Biochemist: A histidine sits in a short helix on dihydroneopterin aldolase from Alphaproteobacteria, at the site in question for this nanobody.

The target is: MIRKQRSIAVENLVVSASIGIYPHEHEAPQRVRLSFDAEVALPDSLSDDFSNVLSYEVFVNTARAMMLEGHFNLLETLVDELADRVFSDTRMISLRVKGEKLDVFEDAESASVTVTLSREP

The starting nanobody, numbered sequentially along its chain, is: DVQLQESGGGLVQAGGSLRLSCAASGSISSILRYGWWRQAPGKEREFVARILRNGDTYLADSVKGRFTISIDSAENTLALQMNRLKPEDTAVYYCFAADADNYWGQGTQVTVSS

Here is the predicted structure of the unmutated complex.
């Protein structure tokens, strides 16, 4: 018996975000790097038909729209909300979202938050 | 490409008001924020105010309660209402917009006489 598991991903999407609690963080946007990895339900038939698959474009479109909505004080809030919105499609069995602030420390590549969501069987 | 064109600068007495405008044109659908910065002679450019796409505003402490930033999305026009002007507000005021890149206007002179 062969078991198939399918994941879709978008890695290292960089967006410009309004984020942080300090005055200088309100004055200018910051780079946030987002990575998505989701396990998706297999359709009964693929048929090379777009309507049969969950598109990884949902990650990019949701992230870009959300960055336009306002200011986030905490990276945790941004990542949690992004994950909740993306995970609303029930074809998504599990989801991991990582958000990284790239401009926080001179001597570290990033400071990050990762959230993982899953559905109960 | 994004073009920003400022207007409304001029000479005003202390305590007076001015309204600056900035018309935005070009590829503006991805713009996340608009704002104003200013530069007085011999000083570094300093932040004045910004407005996010959702209408959220943030103003520098030195202008809070005196300045108001707004945007007319139908006209793609950013405005800065400046009330109770002080000589310290004398500067060139620059319109600013950002997406992944930064865009600046040419600047408009505001001079506040005592």
């Amino acid at each position: 018996m062969i078991r198939k598991q399918r994941s879709i991903a978008v890695e290292n999407l960089v967006v410009s975000a309004s984020i942080g609690i300090y005055p200088h963080e309100h004055e200018a946007p910051q780079r946030v790097r987002l990575s998505f990895d989701a396990e998706v339900a297999l359709p009964d038939s693929l048929s090379d038909d777009f309507s049969n698959v969950l598109s990884y474009e949902v990650f990019v479109n949701t992230a870009r729209a959300m960055m336009l909505e306002g200011h986030f004080n905490l990276l945790e809030t941004l990542v949690d909300e992004l994950a909740d919105r993306v995970f609303s499609d029930t074809r998504m069995i599990s989801l991991r979202v990582k958000g990284e602030k790239l401009d926080v420390f001179e001597d570290a590549e990033s400071a990050s938050v990762t959230v993982t969501l899953s559905r109960e069987p | 490409d994004v073009q920003l064109q400022e207007s409304g600068g001029g000479l005003v007495q202390a305590g007076g008001s001015l309204r600056l405008s900035c018309a935005a044109s070009g590829s503006i659908s991805s713009i996340l924020r608009y704002g104003w910065w200013r530069q007085a002679p011999g000083k570094e450019r300093e932040f004045v105010a910004r407005i996010l796409r959702n209408g959220d505003t943030y103003l520098a402490d030195s202008v809070k309660g005196r300045f108001t930033i707004s945007i007319d999305s139908a006209e793609n026009t950013l405005a800065l209402q400046m009330n109770r002007l002080k000589p310290e507000d004398t500067a060139v005021y620059y319109c600013f917009a950002a997406d992944a890149d930064n865009y600046w206007g040419q600047g408009t002179q505001v001079t506040v006489s005592s």

What kind of evidence do we have?

Structural biologist: Structures and outcomes alike are computed, with nothing measured. The starting design, our first baseline, has no reliable pose on the target.

Biochemist: Does binding get better or worse with leucine in place of Tyr58, in CDR2?

Structural biologist: Worse, the prediction says. Neither version docks convincingly, so contacts cannot explain it.

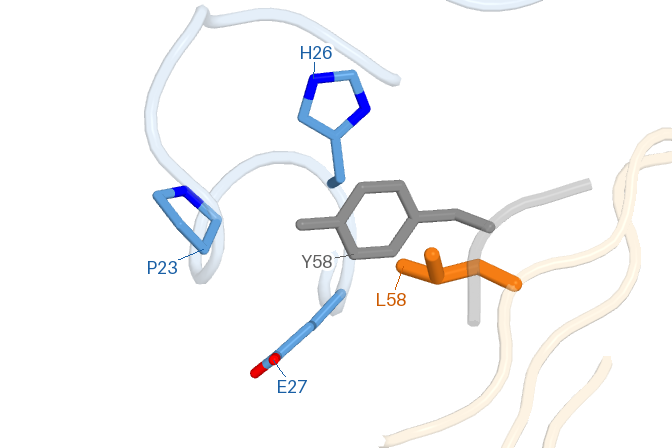
Leucine in place of Tyr58 near target His26 and Glu27, with old side chains gray, new ones orange and target residues blue. The close-ups each come from a single predicted structure, whose polar contacts are dashed; the description keeps to bonds found in a majority of the models.

Biochemist: Leucine in place of Ile31 and valine in place of Leu32 in CDR1, with asparagine in place of Asp101 in CDR3, leave binding unchanged. True or false?

Structural biologist: False; predicted binding improves, and a credible pose appears. Val32 rests against the target's Met67 and Leu68, Leu31 grazes Leu68, and Asn101 has no consistent partner. Nonpolar side chains plausibly suit that greasy patch, though no single mutation can take the credit. This becomes the baseline.

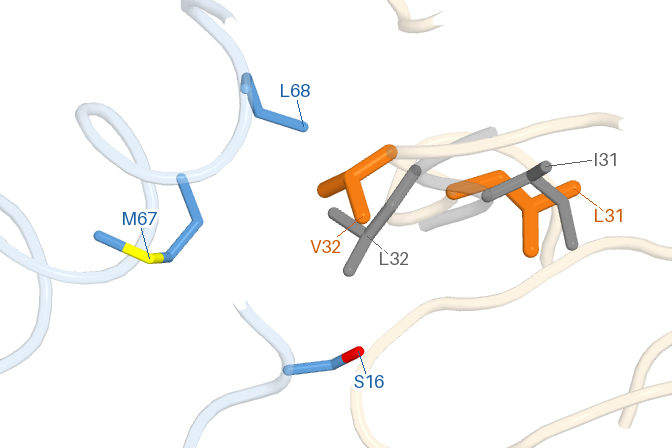
Leucine in place of Ile31 and valine in place of Leu32, near target Met67 and Leu68.

Biochemist: Say we put tyrosine in place of Asp99, in CDR3. Gain, loss or no change?

Structural biologist: A large predicted loss. Asp99 makes a backbone hydrogen bond to the target's Ser16, and the mutant has no dependable pose. Tyrosine has the same backbone, so aspartate may help shape the loop.

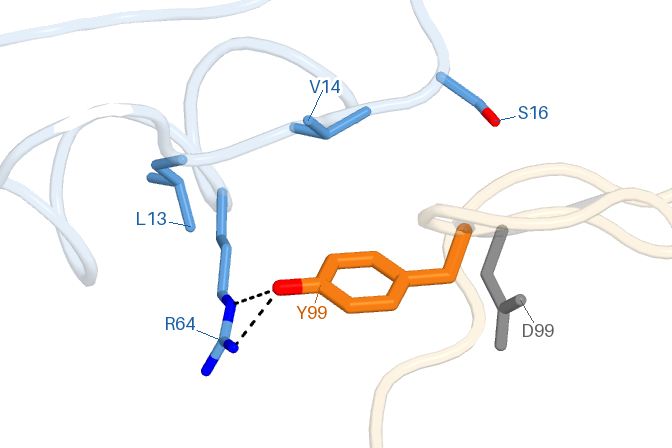
Tyrosine in place of Asp99, near target Val14 and Ser16.

Biochemist: With asparagine in place of Arg33 in CDR1, and serine in place of Asn54 in CDR2, is it a better binder?

Structural biologist: No, a far poorer one in the model, with no settled pose. Arg33 hydrogen-bonds to the target's Ser18 and the backbone of His26 and Glu27, and lies against Ala28 and Pro29. Asn54 touches the target's Glu69 and bonds to its backbone. Either shorter replacement might fall out of reach.

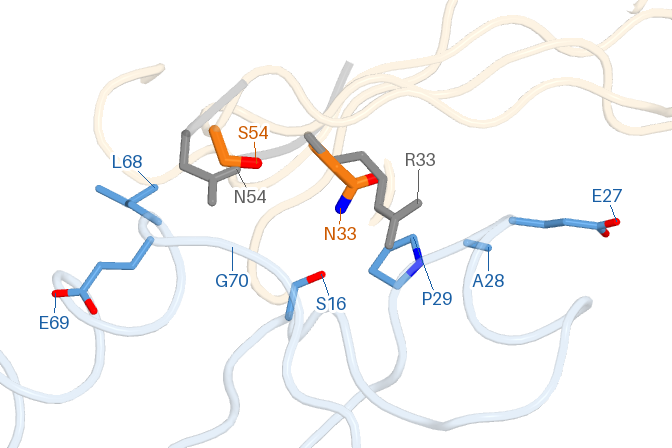
Asparagine in place of Arg33 and serine in place of Asn54, near target Glu27, Pro29 and Glu69.

Biochemist: Threonine in place of Leu52, in CDR2, improves binding. Agree or disagree?

Structural biologist: Disagree; it is predicted to bind far worse. Leu52 nestles against the target's Ser18, Gly70 and His71. Smaller, more polar threonine probably fills that space poorly, and the pose becomes uncertain.

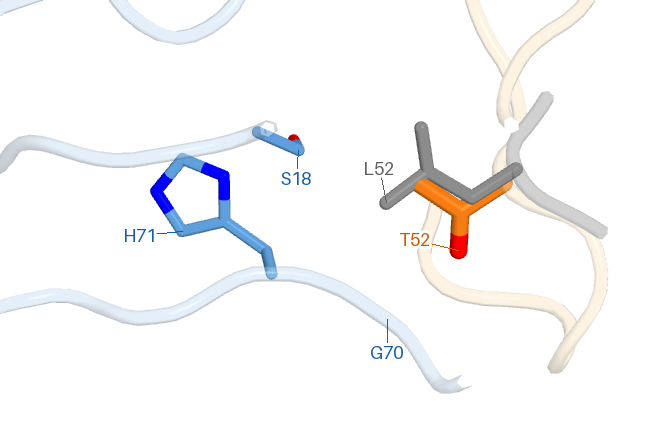
Threonine in place of Leu52, near target Ser18, Gly70 and His71.

Biochemist: Would isoleucine in place of Asn54, with asparagine in place of Asp56, both in CDR2, outcompete the baseline?

Structural biologist: No, it is expected to lose, and its placement is unclear. Isoleucine's side chain cannot hydrogen-bond to the target's Glu69 backbone. Asp56 only brushes the target's His71, but could still contribute.

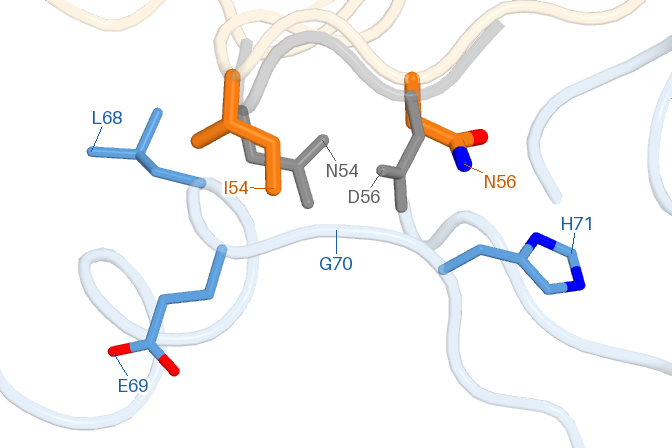
Isoleucine in place of Asn54 and asparagine in place of Asp56, near target Glu69 and His71.

Biochemist: Better or worse with proline in place of Arg50, glutamine in place of Arg53 and phenylalanine in place of Tyr58, all in CDR2?

Structural biologist: Much worse, by prediction, with no trustworthy pose. Arg50 hydrogen-bonds to both side chain and backbone of the target's His26, which Tyr58 also touches, while Arg53 leans on the target's Leu68. Proline cannot supply those bonds, though all three mutations are suspects.

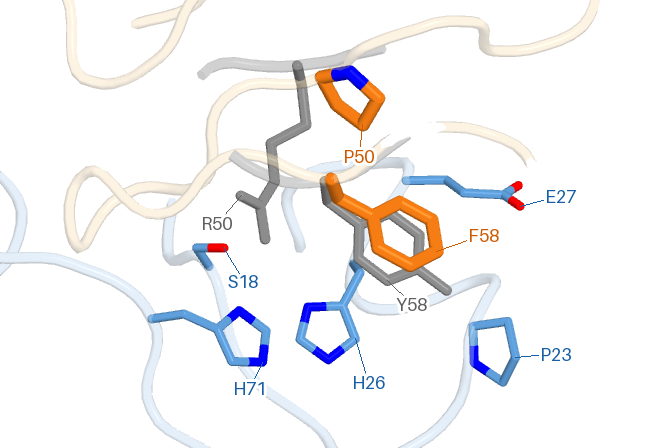
Proline in place of Arg50 and phenylalanine in place of Tyr58, overlaid on the earlier pose near target His26.

Biochemist: Tyrosine in place of Leu52, with serine in place of Asp99, matches the baseline. True or false?

Structural biologist: False; modelled binding is far weaker, without a clear pose. Tyrosine may crowd the target's Gly70 and His71, and serine may unsettle the loop at the target's Ser16.

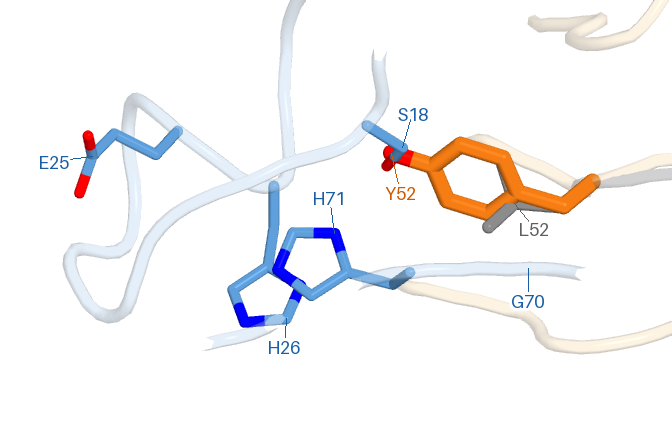
Tyrosine in place of Leu52, overlaid on the earlier pose near target Ser18, Gly70 and His71.

Biochemist: Suppose glycine in place of Arg50 and isoleucine in place of Leu52. Gain or loss?

Structural biologist: A heavy computed loss, and docking turns unreliable. Glycine removes the side chain that holds the target's His26, so we cannot judge isoleucine's different branching separately.

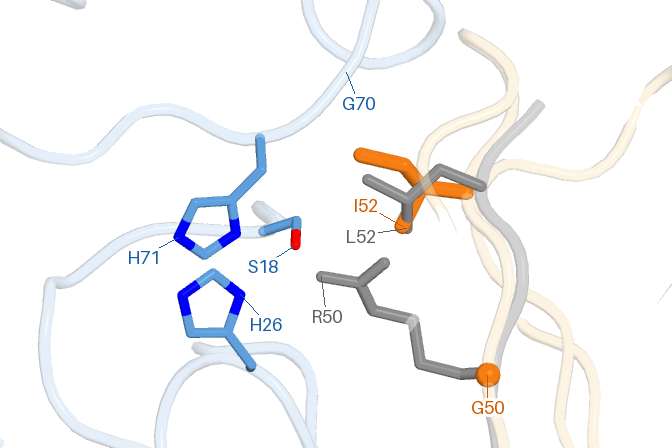
Glycine in place of Arg50 and isoleucine in place of Leu52, overlaid on the earlier pose near target His26 and His71.

Biochemist: Does arginine in place of Tyr58, with threonine in place of Ala100 in CDR3, make a better binder?

Structural biologist: No, a much poorer one, the model suggests, with no firm placement. The ring against the target's His26 is gone, and a polar group arrives where Ala100 skims the target's Ser16. Either could matter.

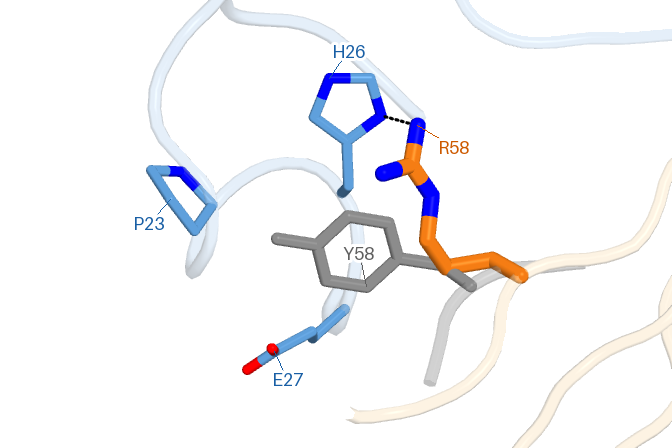
Arginine in place of Tyr58, near target Pro23, His26 and Glu27.

Biochemist: Phenylalanine in place of Tyr58, on its own, improves binding. Agree?

Structural biologist: Disagree; predicted binding falls sharply and the pose is doubtful. Only the hydroxyl is removed, so it appears to matter. Tyr58 shows only packing against the target's His26, which doesn't explain why.

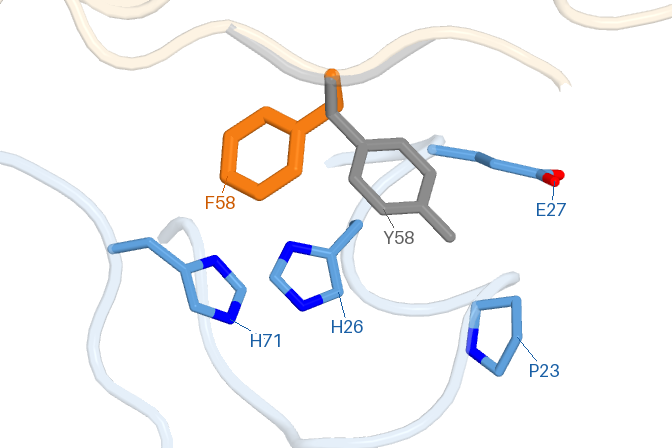
Phenylalanine in place of Tyr58, overlaid on the earlier pose near target His26 and Glu27.

Biochemist: Would lysine in place of Arg50, phenylalanine in place of Asp99 and glycine in place of Ala100 outcompete the baseline?

Structural biologist: No, it is predicted to lose badly, with no convincing pose. Lysine keeps the charge but lacks arginine's forked tip for bonding twice to the target's His26. The CDR3 mutations could also disturb the contact with the target's Ser16.

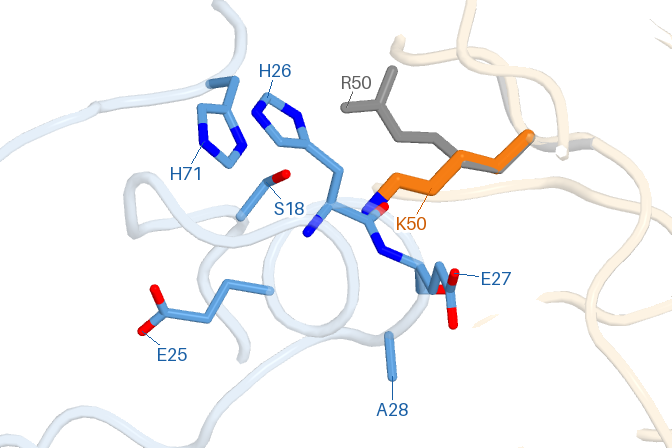
Lysine in place of Arg50, overlaid on the earlier pose near target His26.

Biochemist: Better or worse with phenylalanine in place of Ala100?

Structural biologist: Far worse, as computed. Alanine just reaches the target's Ser16, and the mutant finds no secure pose. The ring is probably too bulky there.

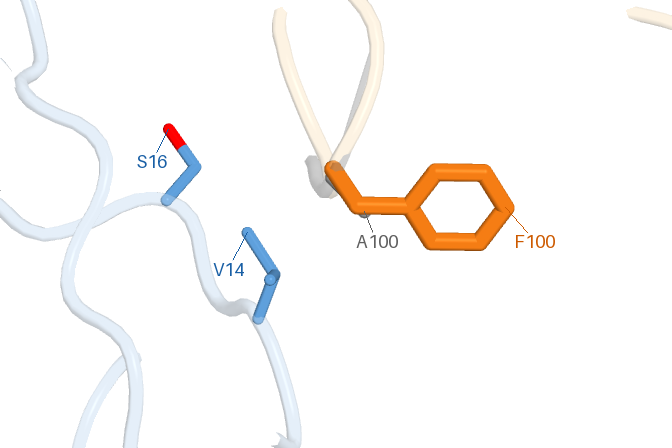
Phenylalanine in place of Ala100, overlaid on the earlier pose near target Val14 and Ser16.

Biochemist: Leucine in place of Ser30 in CDR1, with valine in place of Ala100, leaves binding about equal. True or false?

Structural biologist: False; it is predicted to bind better. Ser30 has no regular partner, whereas Leu30 lies along the target's Arg64. Val100 reaches the target's Val14 and Val15, and the binder's Val32 adds contact with Ser16. Modest nonpolar bulk seems to cover more surface, though the mutations share the credit. Both enter the baseline.

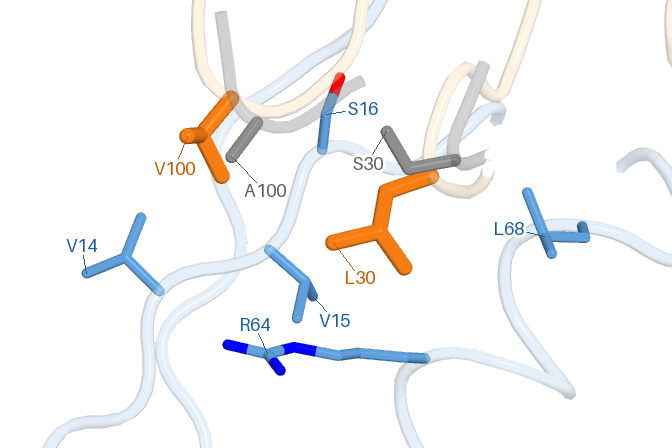
Leucine in place of Ser30 and valine in place of Ala100, near target Val14, Val15 and Arg64.

Biochemist: Say glutamine in place of Val32, valine in place of Leu52 and, in CDR3, glutamine in place of Phe96. Gain or loss?

Structural biologist: A steep predicted loss, with no reliable docking. Three nonpolar contacts change together: Val32 with the target's Ser16, Met67 and Leu68, Leu52 around its Gly70, and Phe96 with its Pro29. Polar or shorter replacements may serve them poorly.

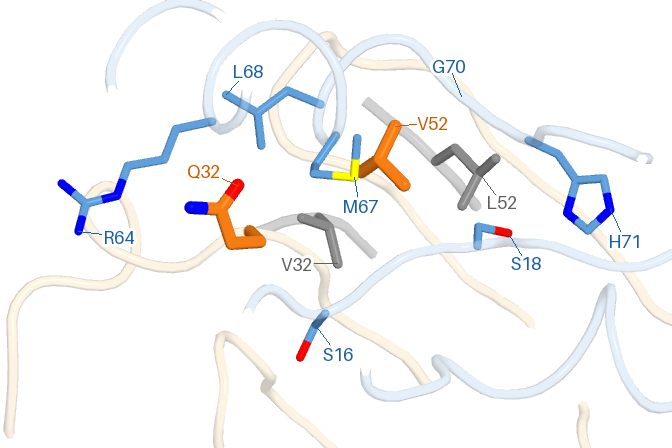
Glutamine in place of Val32 and valine in place of Leu52, near target Met67, Leu68 and His71.

Biochemist: Is threonine in place of Leu52, with asparagine in place of Tyr58, the better binder?

Structural biologist: No, far poorer in the prediction, and its position is unresolved. Both shrink side chains that cover the target's histidines, His71 and His26 respectively, and threonine already fares badly alone.

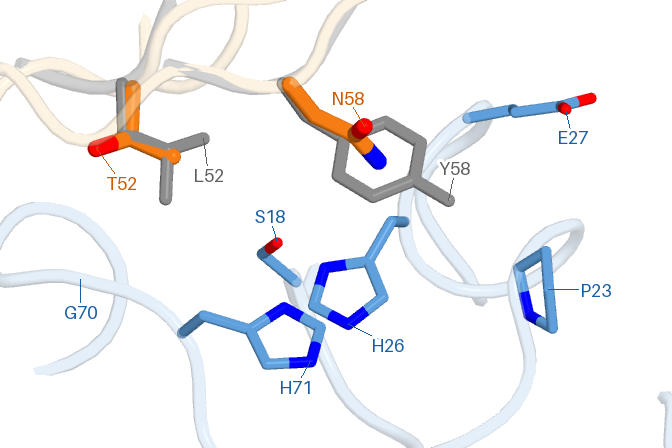
Threonine in place of Leu52 and asparagine in place of Tyr58, overlaid on the earlier pose near target His26 and His71.

Biochemist: Methionine in place of Arg33 improves binding. Agree or disagree?

Structural biologist: Agree; predicted binding is far better. Arginine's hydrogen bonds go, but Met33 fits against the target's Glu27, Ala28 and Pro29. The binder's framework Trp37 gains contact with Glu27, and its Arg50 with His26, while Val32 leaves Met67 and Leu68. A long, neutral chain may let the surfaces close without burying a charge. This is now the baseline.

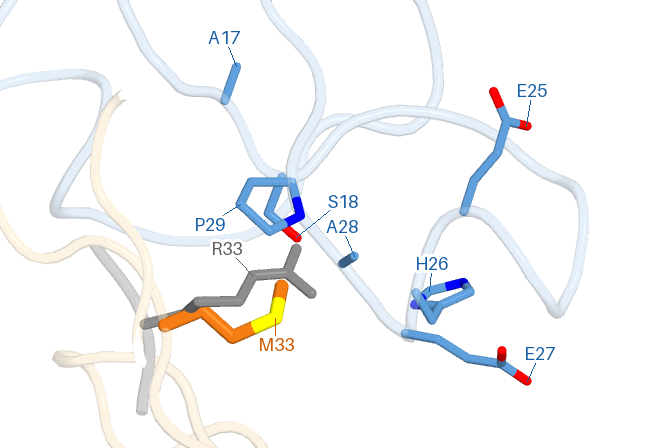
Methionine in place of Arg33, near target Glu27, Ala28 and Pro29.

Biochemist: Would glutamine in place of Leu52 outcompete it?

Structural biologist: No, it is expected to lose by a wide margin. Gln52 still touches the target's Gly70 and His71, and adds hydrogen bonds to Ser18 and the His71 backbone. The binder's Val32 picks up Pro29 and Met67, but Met33 loses Glu27 and Arg50 stops packing against His26. The new bonds perhaps fail to repay burying an amide and shifting the fit.

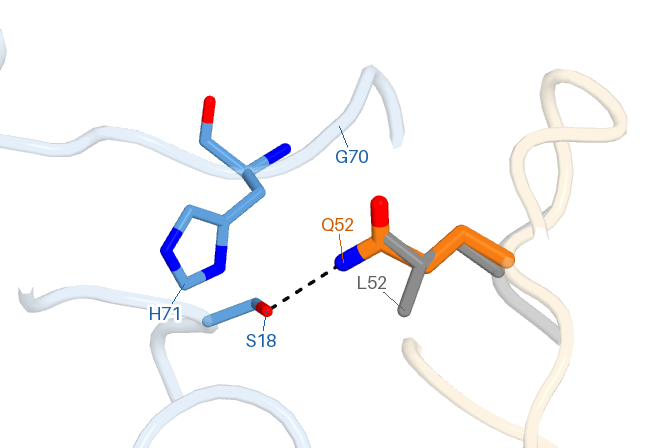
Glutamine in place of Leu52, near target Ser18, Gly70 and His71.

Biochemist: Better or worse with phenylalanine in place of Leu30, tyrosine in place of Asn54 and glutamate in place of Tyr58?

Structural biologist: Much worse, the model indicates, with no believable pose. The baseline's contacts with the target's Arg64, Glu69 and His26 are all at stake, so the blame cannot be assigned.

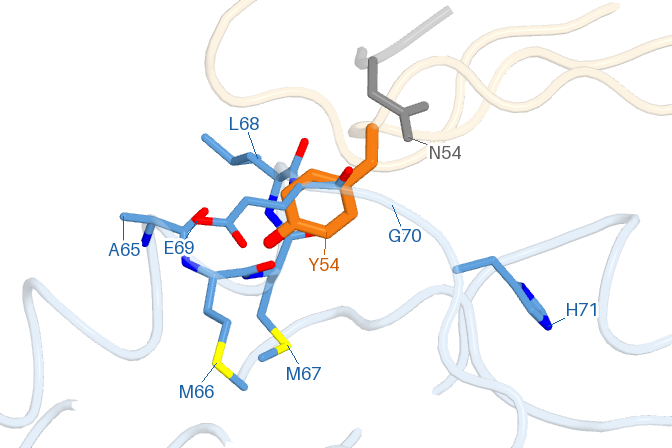
Tyrosine in place of Asn54, overlaid on the earlier pose near target Leu68, Glu69 and Gly70.

Biochemist: Which design comes out best overall?

Structural biologist: The one carrying Leu30, Leu31, Val32, Met33, Val100 and Asn101. It has a confidently modelled interface and is predicted to bind far better than the start.

Its sequence is: DVQLQESGGGLVQAGGSLRLSCAASGSISLLVMYGWWRQAPGKEREFVARILRNGDTYLADSVKGRFTISIDSAENTLALQMNRLKPEDTAVYYCFAADVNNYWGQGTQVTVSS

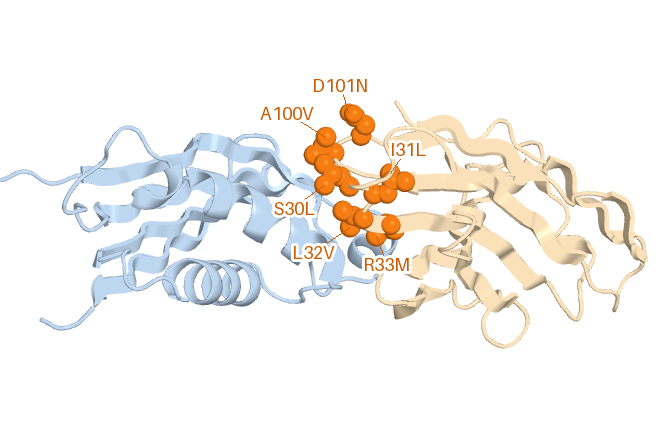
The final complex, with target pale blue, binder pale orange and side chains that differ from the start as orange spheres.

Biochemist: So what does this target want from a binder?

Structural biologist: The predictions favor nonpolar packing around a few polar anchors. The target's His26 is held by the binder's Arg50 and Tyr58, hydroxyl included. The target's Glu27 to Pro29 stretch suits long, neutral Met33, joined by the binder's Trp37, Phe47, Phe96 and Ala98. Leu52 fits the target's Ser18, Gly70 and His71, Arg53 covers its Leu68, and Asn54 and Asp99 hydrogen-bond to its Glu69 and Ser16. Moderate aliphatic side chains at binder positions 30, 32 and 100 meet the target's Arg64 and its Val14 to Ser16 strand, though they are only tested in combinations.

The models argue against polar residues at binder position 52, aromatic rings at 99 or 100, and replacing Tyr58 or, less cleanly, Arg50 and Asn54. Here, extra hydrogen bonds do not guarantee better predicted binding.